# Mutating a minibinder against a Pseudonocardiaceae serine/threonine-protein kinase

The target was a serine/threonine-protein kinase from Pseudonocardiaceae, possibly a single domain of it.

Target sequence: MEPGEVIAGRYRLVSLLGRGAMGVVWLAHDDRLDRRVAVKQLLVDTGNAEDAVARAIREGRNAGRLRHPNAIAVHDVAEHEGRPCLVMEYLPSKSFGALPGLGPREVAKIGAQLASALEAAHEAGIVHRDIKPDNVLIAEDGTAKITDFGISRA

Starting binder: SEEEEKLIKEVDKELEELKKKILEEFKDEDNEEAKKALDKFIDSIKRYKYLQIRKGIPLRKIGEFPEVGESEEGPASAPVARLLAKLIFKFL

This is the structural model for those sequences.
Amino acid sequence: MEPGEVIAGRYRLVSLLGRGAMGVVWLAHDDRLDRRVAVKQLLVDTGNAEDAVARAIREGRNAGRLRHPNAIAVHDVAEHEGRPCLVMEYLPSKSFGALPGLGPREVAKIGAQLASALEAAHEAGIVHRDIKPDNVLIAEDGTAKITDFGISRA
Amino acid sequence: SEEEEKLIKEVDKELEELKKKILEEFKDEDNEEAKKALDKFIDSIKRYKYLQIRKGIPLRKIGEFPEVGESEEGPASAPVARLLAKLIFKFL
Repeated sequence: MEPGEVIAGRYRLVSLLGRGAMGVVWLAHDDRLDRRVAVKQLLVDTGNAEDAVARAIREGRNAGRLRHPNAIAVHDVAEHEGRPCLVMEYLPSKSFGALPGLGPREVAKIGAQLASALEAAHEAGIVHRDIKPDNVLIAEDGTAKITDFGISRA
Repeated sequence: SEEEEKLIKEVDKELEELKKKILEEFKDEDNEEAKKALDKFIDSIKRYKYLQIRKGIPLRKIGEFPEVGESEEGPASAPVARLLAKLIFKFL
């Protein structure tokens, strides 16, 4: 995937936001709605690609049901070159794990926000198994959001 | 149900003991604001755990803390802040 490449005829890749064990994340422009989004191309196990794609779509659909101020919204699930892509809210942010030292007051406020999002997710029937520092995005104003709901290891 | 109320009482007891331990580590600066933030954090965890209990989802033990595996240069550098960060990722 390269800058300028268009996913699903709609999402134009702008720049790489990061790479992880679960996939590659791009900043993109949604040409239809004229807004910035994050696009995550999910890694698929080679031995069972069809089942992995179906699972990723189902998990993306589940995550799309959650609307909470402390959860990254999932807007769409698309496919590119046979791989599922999640189209998500773009939040200018750093992960919790990449931040410099935080005081106890800030960490407690972050914890309360994450617990609130998980409460809402569980009420919607979404179970997030492992929340990691890298799955918690902190905006410059201190708003915390969980990303990668519904994308879990089996 | 009686099983749910027993679990709720256990959660309340464990979180109150944890809160007391955290307060012993606080310095006396901004004591009221730090206590309010901790109260809100504990209350948020309680609500989440009560929901898990009512939905029949198994609880992780609160008293099992992860080992300090990150350097003192992690995102939460003060001792109390590091404890809170570990609790976030242990309980949630």

All structures and mutation effects below came from computational prediction, and none was measured.

## F89W/L92I

F89W/L92I left predicted binding essentially unchanged, so the starting binder remained the template. In the binder's third helix, Phe89 lay against target Phe96, Ile131, Lys132, Pro133 and Val136, and tryptophan kept all but Val136. At the C-terminus, isoleucine retained target Leu118 but traded Leu114 and Ala115 for Ile131. This largely hydrophobic surface apparently tolerated similar side chains.

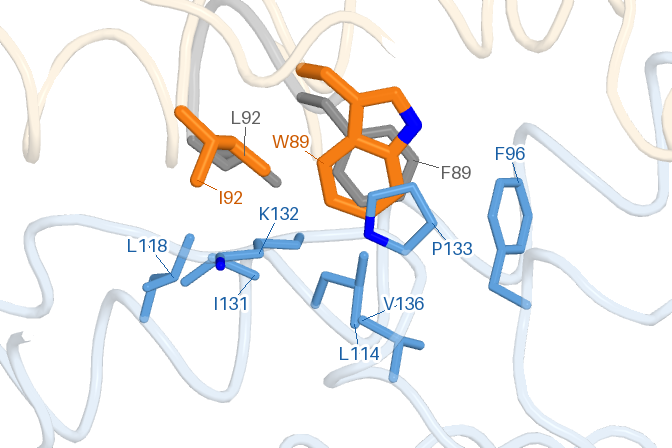
F89W/L92I, with old side chains in gray, new ones in orange and target residues, including Phe96, Leu118 and Ile131, in blue. Here and below, any dashes link polar atoms that lie close in one sampled model; the text counts only contacts that most of the models share.

## P75A

With P75A, the modelled interface improved, and this mutant became the template. The binder's loop proline had touched target Phe96 and made a backbone hydrogen bond to Leu102. Alanine kept that bond, added another to target Gly101, and rested against Leu99 and Pro100 instead. A small residue free of proline's ring may have let the two backbones fit together better. Elsewhere, binder Arg60 gained a salt bridge to target Asp130.

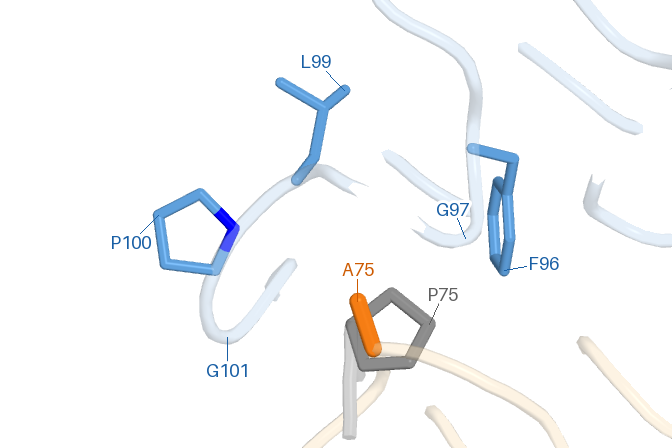
P75A beside target Phe96, Leu99, Pro100 and Gly101.

## E67K

E67K was predicted to diminish binding and was dropped. Neither glutamate nor lysine at this binder loop position made a lasting contact with the target, so the contacts did not explain the cost of reversing the charge.

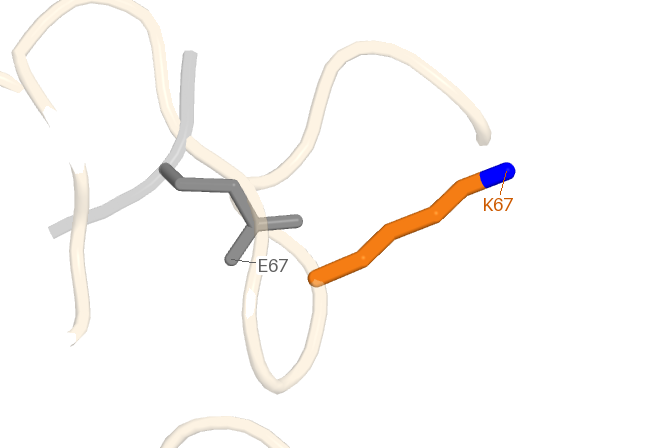
E67K, with the old binder laid onto the new pose and no target residue close enough to draw.

## L51V/S71N

The modelled interaction got stronger with L51V/S71N, and both mutations were kept. In the binder's second helix, valine touched target Glu119, His122 and Glu123 just as leucine had, while loop residue 71 had no persistent partner before or after.

The contact changes lay elsewhere: binder Ser44 replaced Lys40 against target Ala112, binder Ala85 met target Phe96, and binder Tyr48 lost its hydrogen bond to target His122. The helices may have settled differently, but neither mutation could be credited alone.

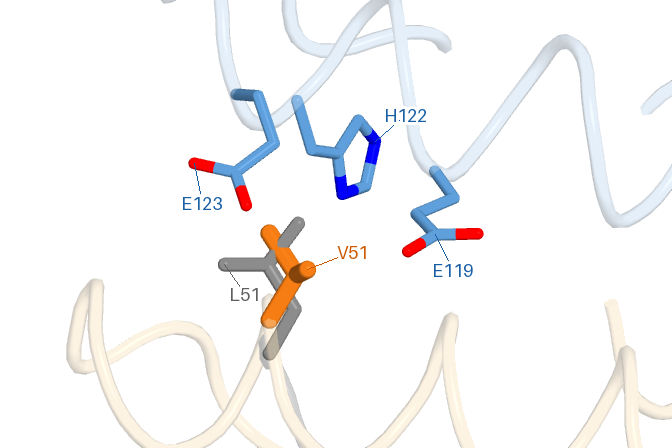
L51V with target Glu119, His122 and Glu123.

## A75K

Predicted binding was weaker with A75K, so the template kept Ala75. Lysine lost both the packing against target Leu99 and Pro100 and the backbone hydrogen bonds to Gly101 and Leu102. Simply removing proline thus seemed insufficient, and this close approach probably suited a small side chain.

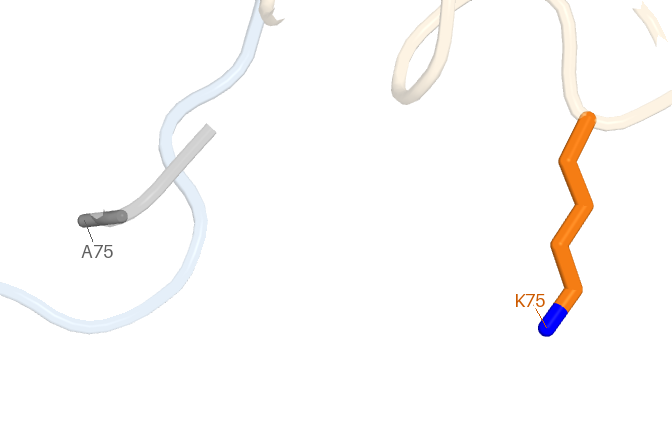
A75K, with the old binder superposed on the new pose and no target residue within drawing range.

## F89L

F89L made the modelled interface deteriorate sharply and was rejected. Binder Phe89 had spanned target Phe96, Ile131, Lys132, Pro133 and Val136, whereas the mutant could not be placed reliably. Given the earlier tolerance of tryptophan, the site likely needed a broad aromatic face as well as hydrophobicity.

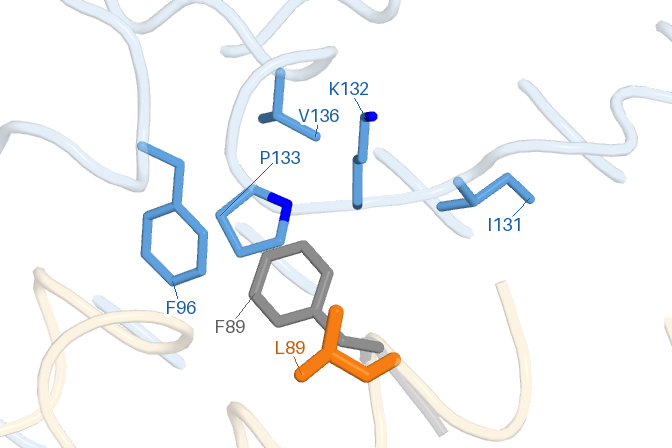
F89L with target Phe96, Ile131, Lys132, Pro133 and Val136.

## D43E/A75K/F89E/L92Q

For D43E/A75K/F89E/L92Q, predicted binding was greatly reduced, and the template stayed as it was. No dependable binding arrangement emerged. Binder Asp43 had lacked a regular partner, but A75K had already been unfavorable alone. The other mutations put polar groups where binder Phe89 had covered the patch around target Phe96 and binder Leu92 had met target Ala115 and Leu118. Burying such groups is usually costly, though their separate effects were unresolved.

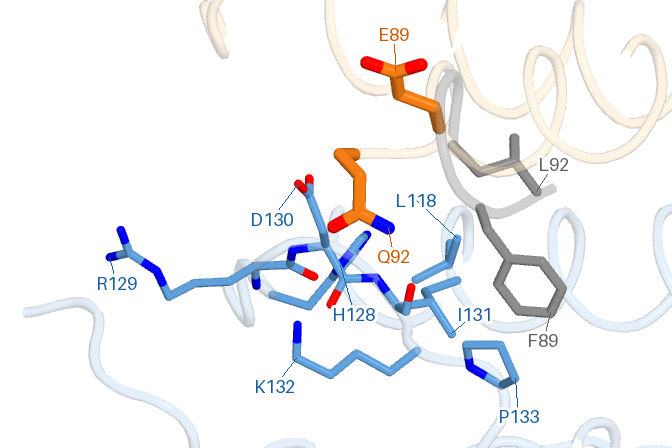
L92Q and F89E laid onto the earlier design's pose, near target Leu118, Ile131, Lys132 and Pro133.

## Y48F

Y48F was predicted to boost binding and joined the template. In the binder's second helix, tyrosine had leaned on target Leu118, Glu119 and His122 and hydrogen-bonded to His128. Phenylalanine touched the same residues without that bond. The hydroxyl may have cost more to remove from water than its hydrogen bond repaid.

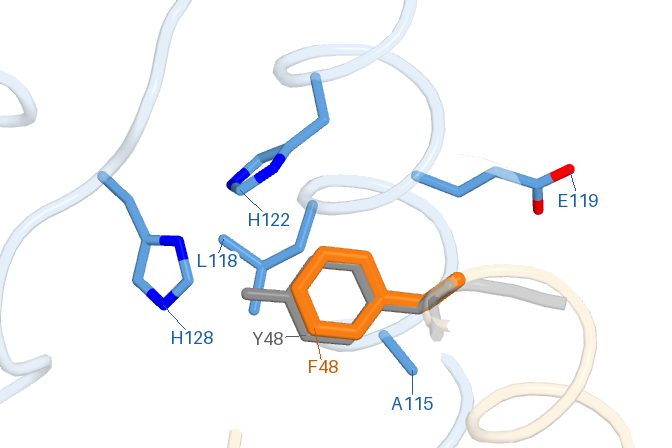
Y48F among target Leu118, Glu119, His122 and His128.

## F48L/V68F/A76T/A85I

F48L/V68F/A76T/A85I improved the modelled interface, and all four mutations were carried forward. Binder Leu48 kept target Leu118, Glu119 and His122 but let go of His128. In the third helix, binder Ile85 reached target Val107 as well as Phe96, plausibly filling space that alanine had left empty. Binder loop residues Phe68 and Thr76 made no stable target contacts.

Elsewhere, binder Ile57 gained packing against target Arg129, although binder Lys49 also came near that like charge. No single mutation's contribution was isolated.

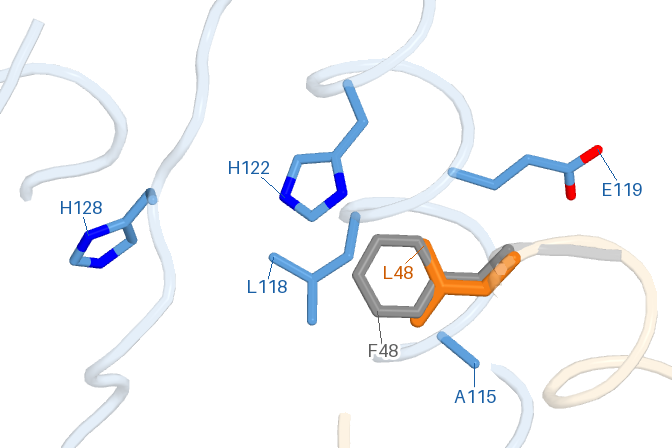
F48L with target Leu118, Glu119, His122 and His128.

## F41L/V51N/I57Y/R60E

The modelled interaction became much weaker with F41L/V51N/I57Y/R60E, which was discarded. In the second helix, binder Phe41 had covered target Ala108, Gly111 and Ala112, small residues that leave room for a ring. Leucine reached only Gly111.

The other positions disengaged. Binder Val51 had touched target His122 and Glu123, while binder Ile57, in the following loop, had touched target His122, Val127 and Arg129. R60E removed the salt bridge to target Asp130 and may have introduced repulsion. Any of these losses could have contributed.

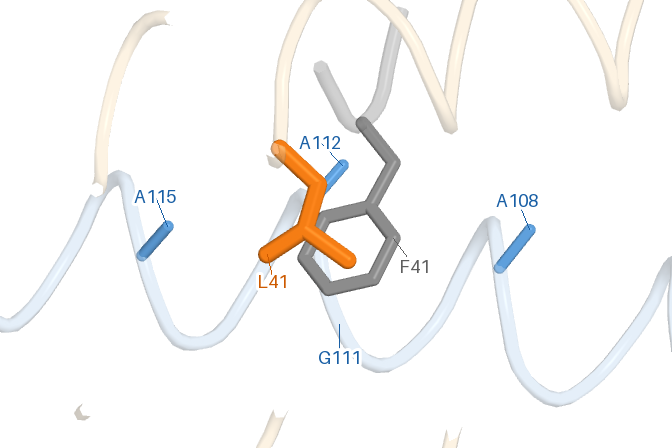
F41L opposite target Ala108, Gly111, Ala112 and Ala115.

## Q52S/A81L/L84F/I85W

With Q52S/A81L/L84F/I85W, predicted binding was far weaker, and none of the mutations was kept. Binder Ser52 preserved glutamine's hydrogen bond to target His122 but not its packing.

The binder shifted, and its enlarged third-helix residues changed partners. Leu81 left target Gly103 and Pro104 for Phe96 and Val107. Binder Phe84 exchanged target Pro104 and Ala108 for Gly111 and Leu114, and binder Trp85 reached the patch that Phe89 occupied in the template. The combined bulk probably pushed this helix out of register.

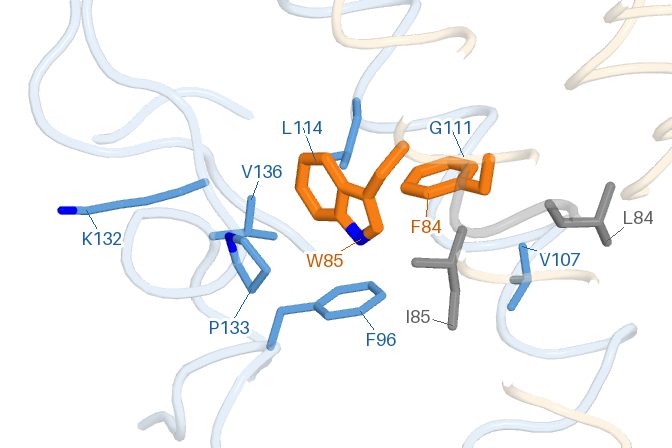
L84F and I85W with target Phe96, Val107, Gly111, Leu114 and Pro133.

## F41L/I85K

F41L/I85K reduced predicted binding and was set aside. Binder Leu41 held target Ala108 and Gly111 but lost Ala112. Binder Lys85 stayed against target Phe96, hydrogen-bonded to its backbone and swapped Val107 for Pro133. The new bond apparently did not offset the lost nonpolar contacts, though either mutation could have been responsible.

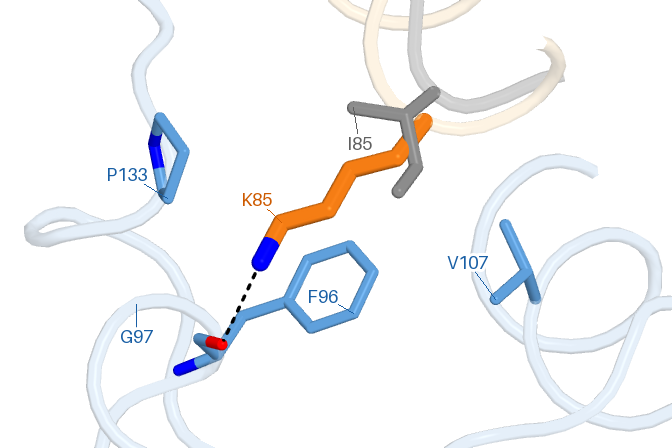
I85K near target Phe96, Gly97, Val107 and Pro133.

## I45W

I45W made no appreciable difference to predicted binding, so the template retained isoleucine. Both side chains only grazed target Ala115 from the binder's second helix, suggesting that the larger ring found little extra surface to cover.

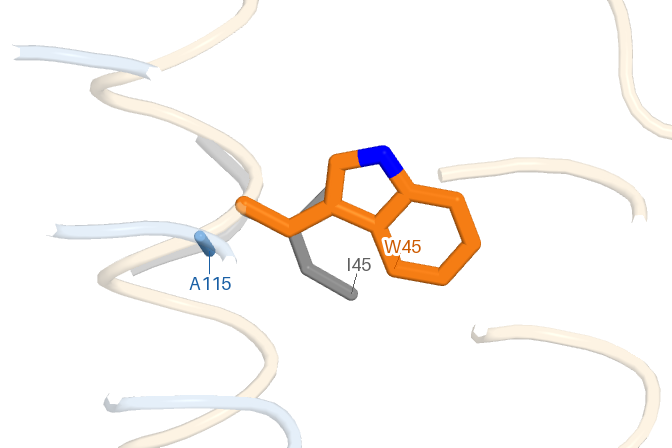
I45W beside target Ala115.

## F89K

The modelled interface deteriorated with F89K, and Phe89 stayed. Lysine merely brushed target Pro133 and lost Phe96, Ile131, Lys132 and Val136, again suggesting a preference for an aromatic ring. The contacts did not reveal why leucine had cost more, albeit in an earlier template.

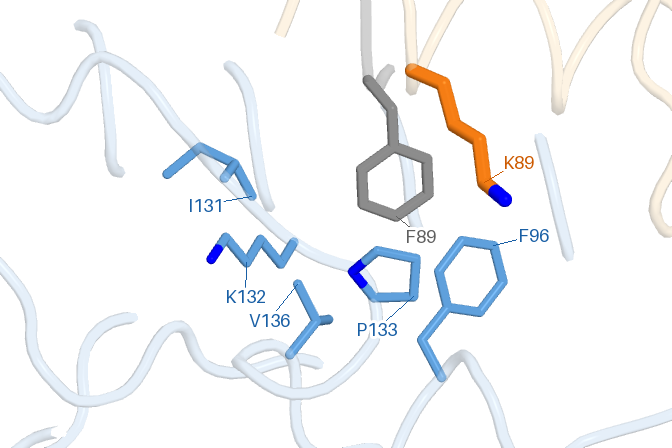
F89K with target Phe96, Ile131, Lys132, Pro133 and Val136.

## L38E

L38E weakened the modelled interaction and was not adopted. Leucine in the binder's second helix had only skimmed target Ala108, and glutamate had no lasting partner. Nearby, binder Ala34 lost contact with target Arg105. These small changes explained little, though the new charge may have disturbed the binder's own packing.

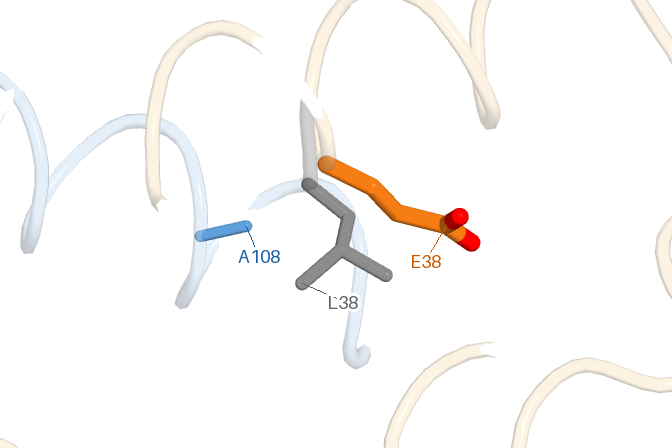
L38E near target Ala108.

## What the predictions favored

The best design carried F48L/L51V/V68F/S71N/P75A/A76T/A85I. Its interface was confidently modelled, and its predicted binding was much stronger than that of the starting binder.

Final binder: SEEEEKLIKEVDKELEELKKKILEEFKDEDNEEAKKALDKFIDSIKRLKYVQIRKGIPLRKIGEFPEFGENEEGATSAPVARLLIKLIFKFL

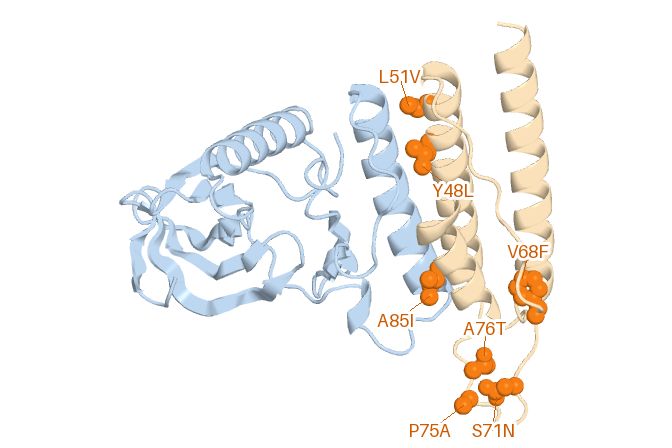
The final complex, with the target in pale blue, the binder in pale orange and side chains that differ from the start as orange spheres.

On the binder's third helix, the predictions favored an aromatic residue at 89 against the target's Phe96, Ile131 and Pro133 patch. Small to medium nonpolar side chains at 81, 84 and 85 suited the surface around target Pro104 and Val107.

On the second helix, they favored phenylalanine at 41 over target Gly111, although replacements were only tested alongside other mutations. Nonpolar residues at 48 and 51 suited the area around target His122. In the long loop, the best design had a small residue at 75 and isoleucine at 57. Binder Glu33, Arg47, Arg54 and Arg60 supplied complementary charges to target Arg105, Glu119, Glu123 and Asp130, respectively.

The predictions argued against leucine or lysine at binder position 89, lysine at 67 or 75, and glutamate at 38. Less directly, combined mutants cautioned against reversing the charge at 60, placing lysine at 85, or enlarging 81, 84 and 85 together.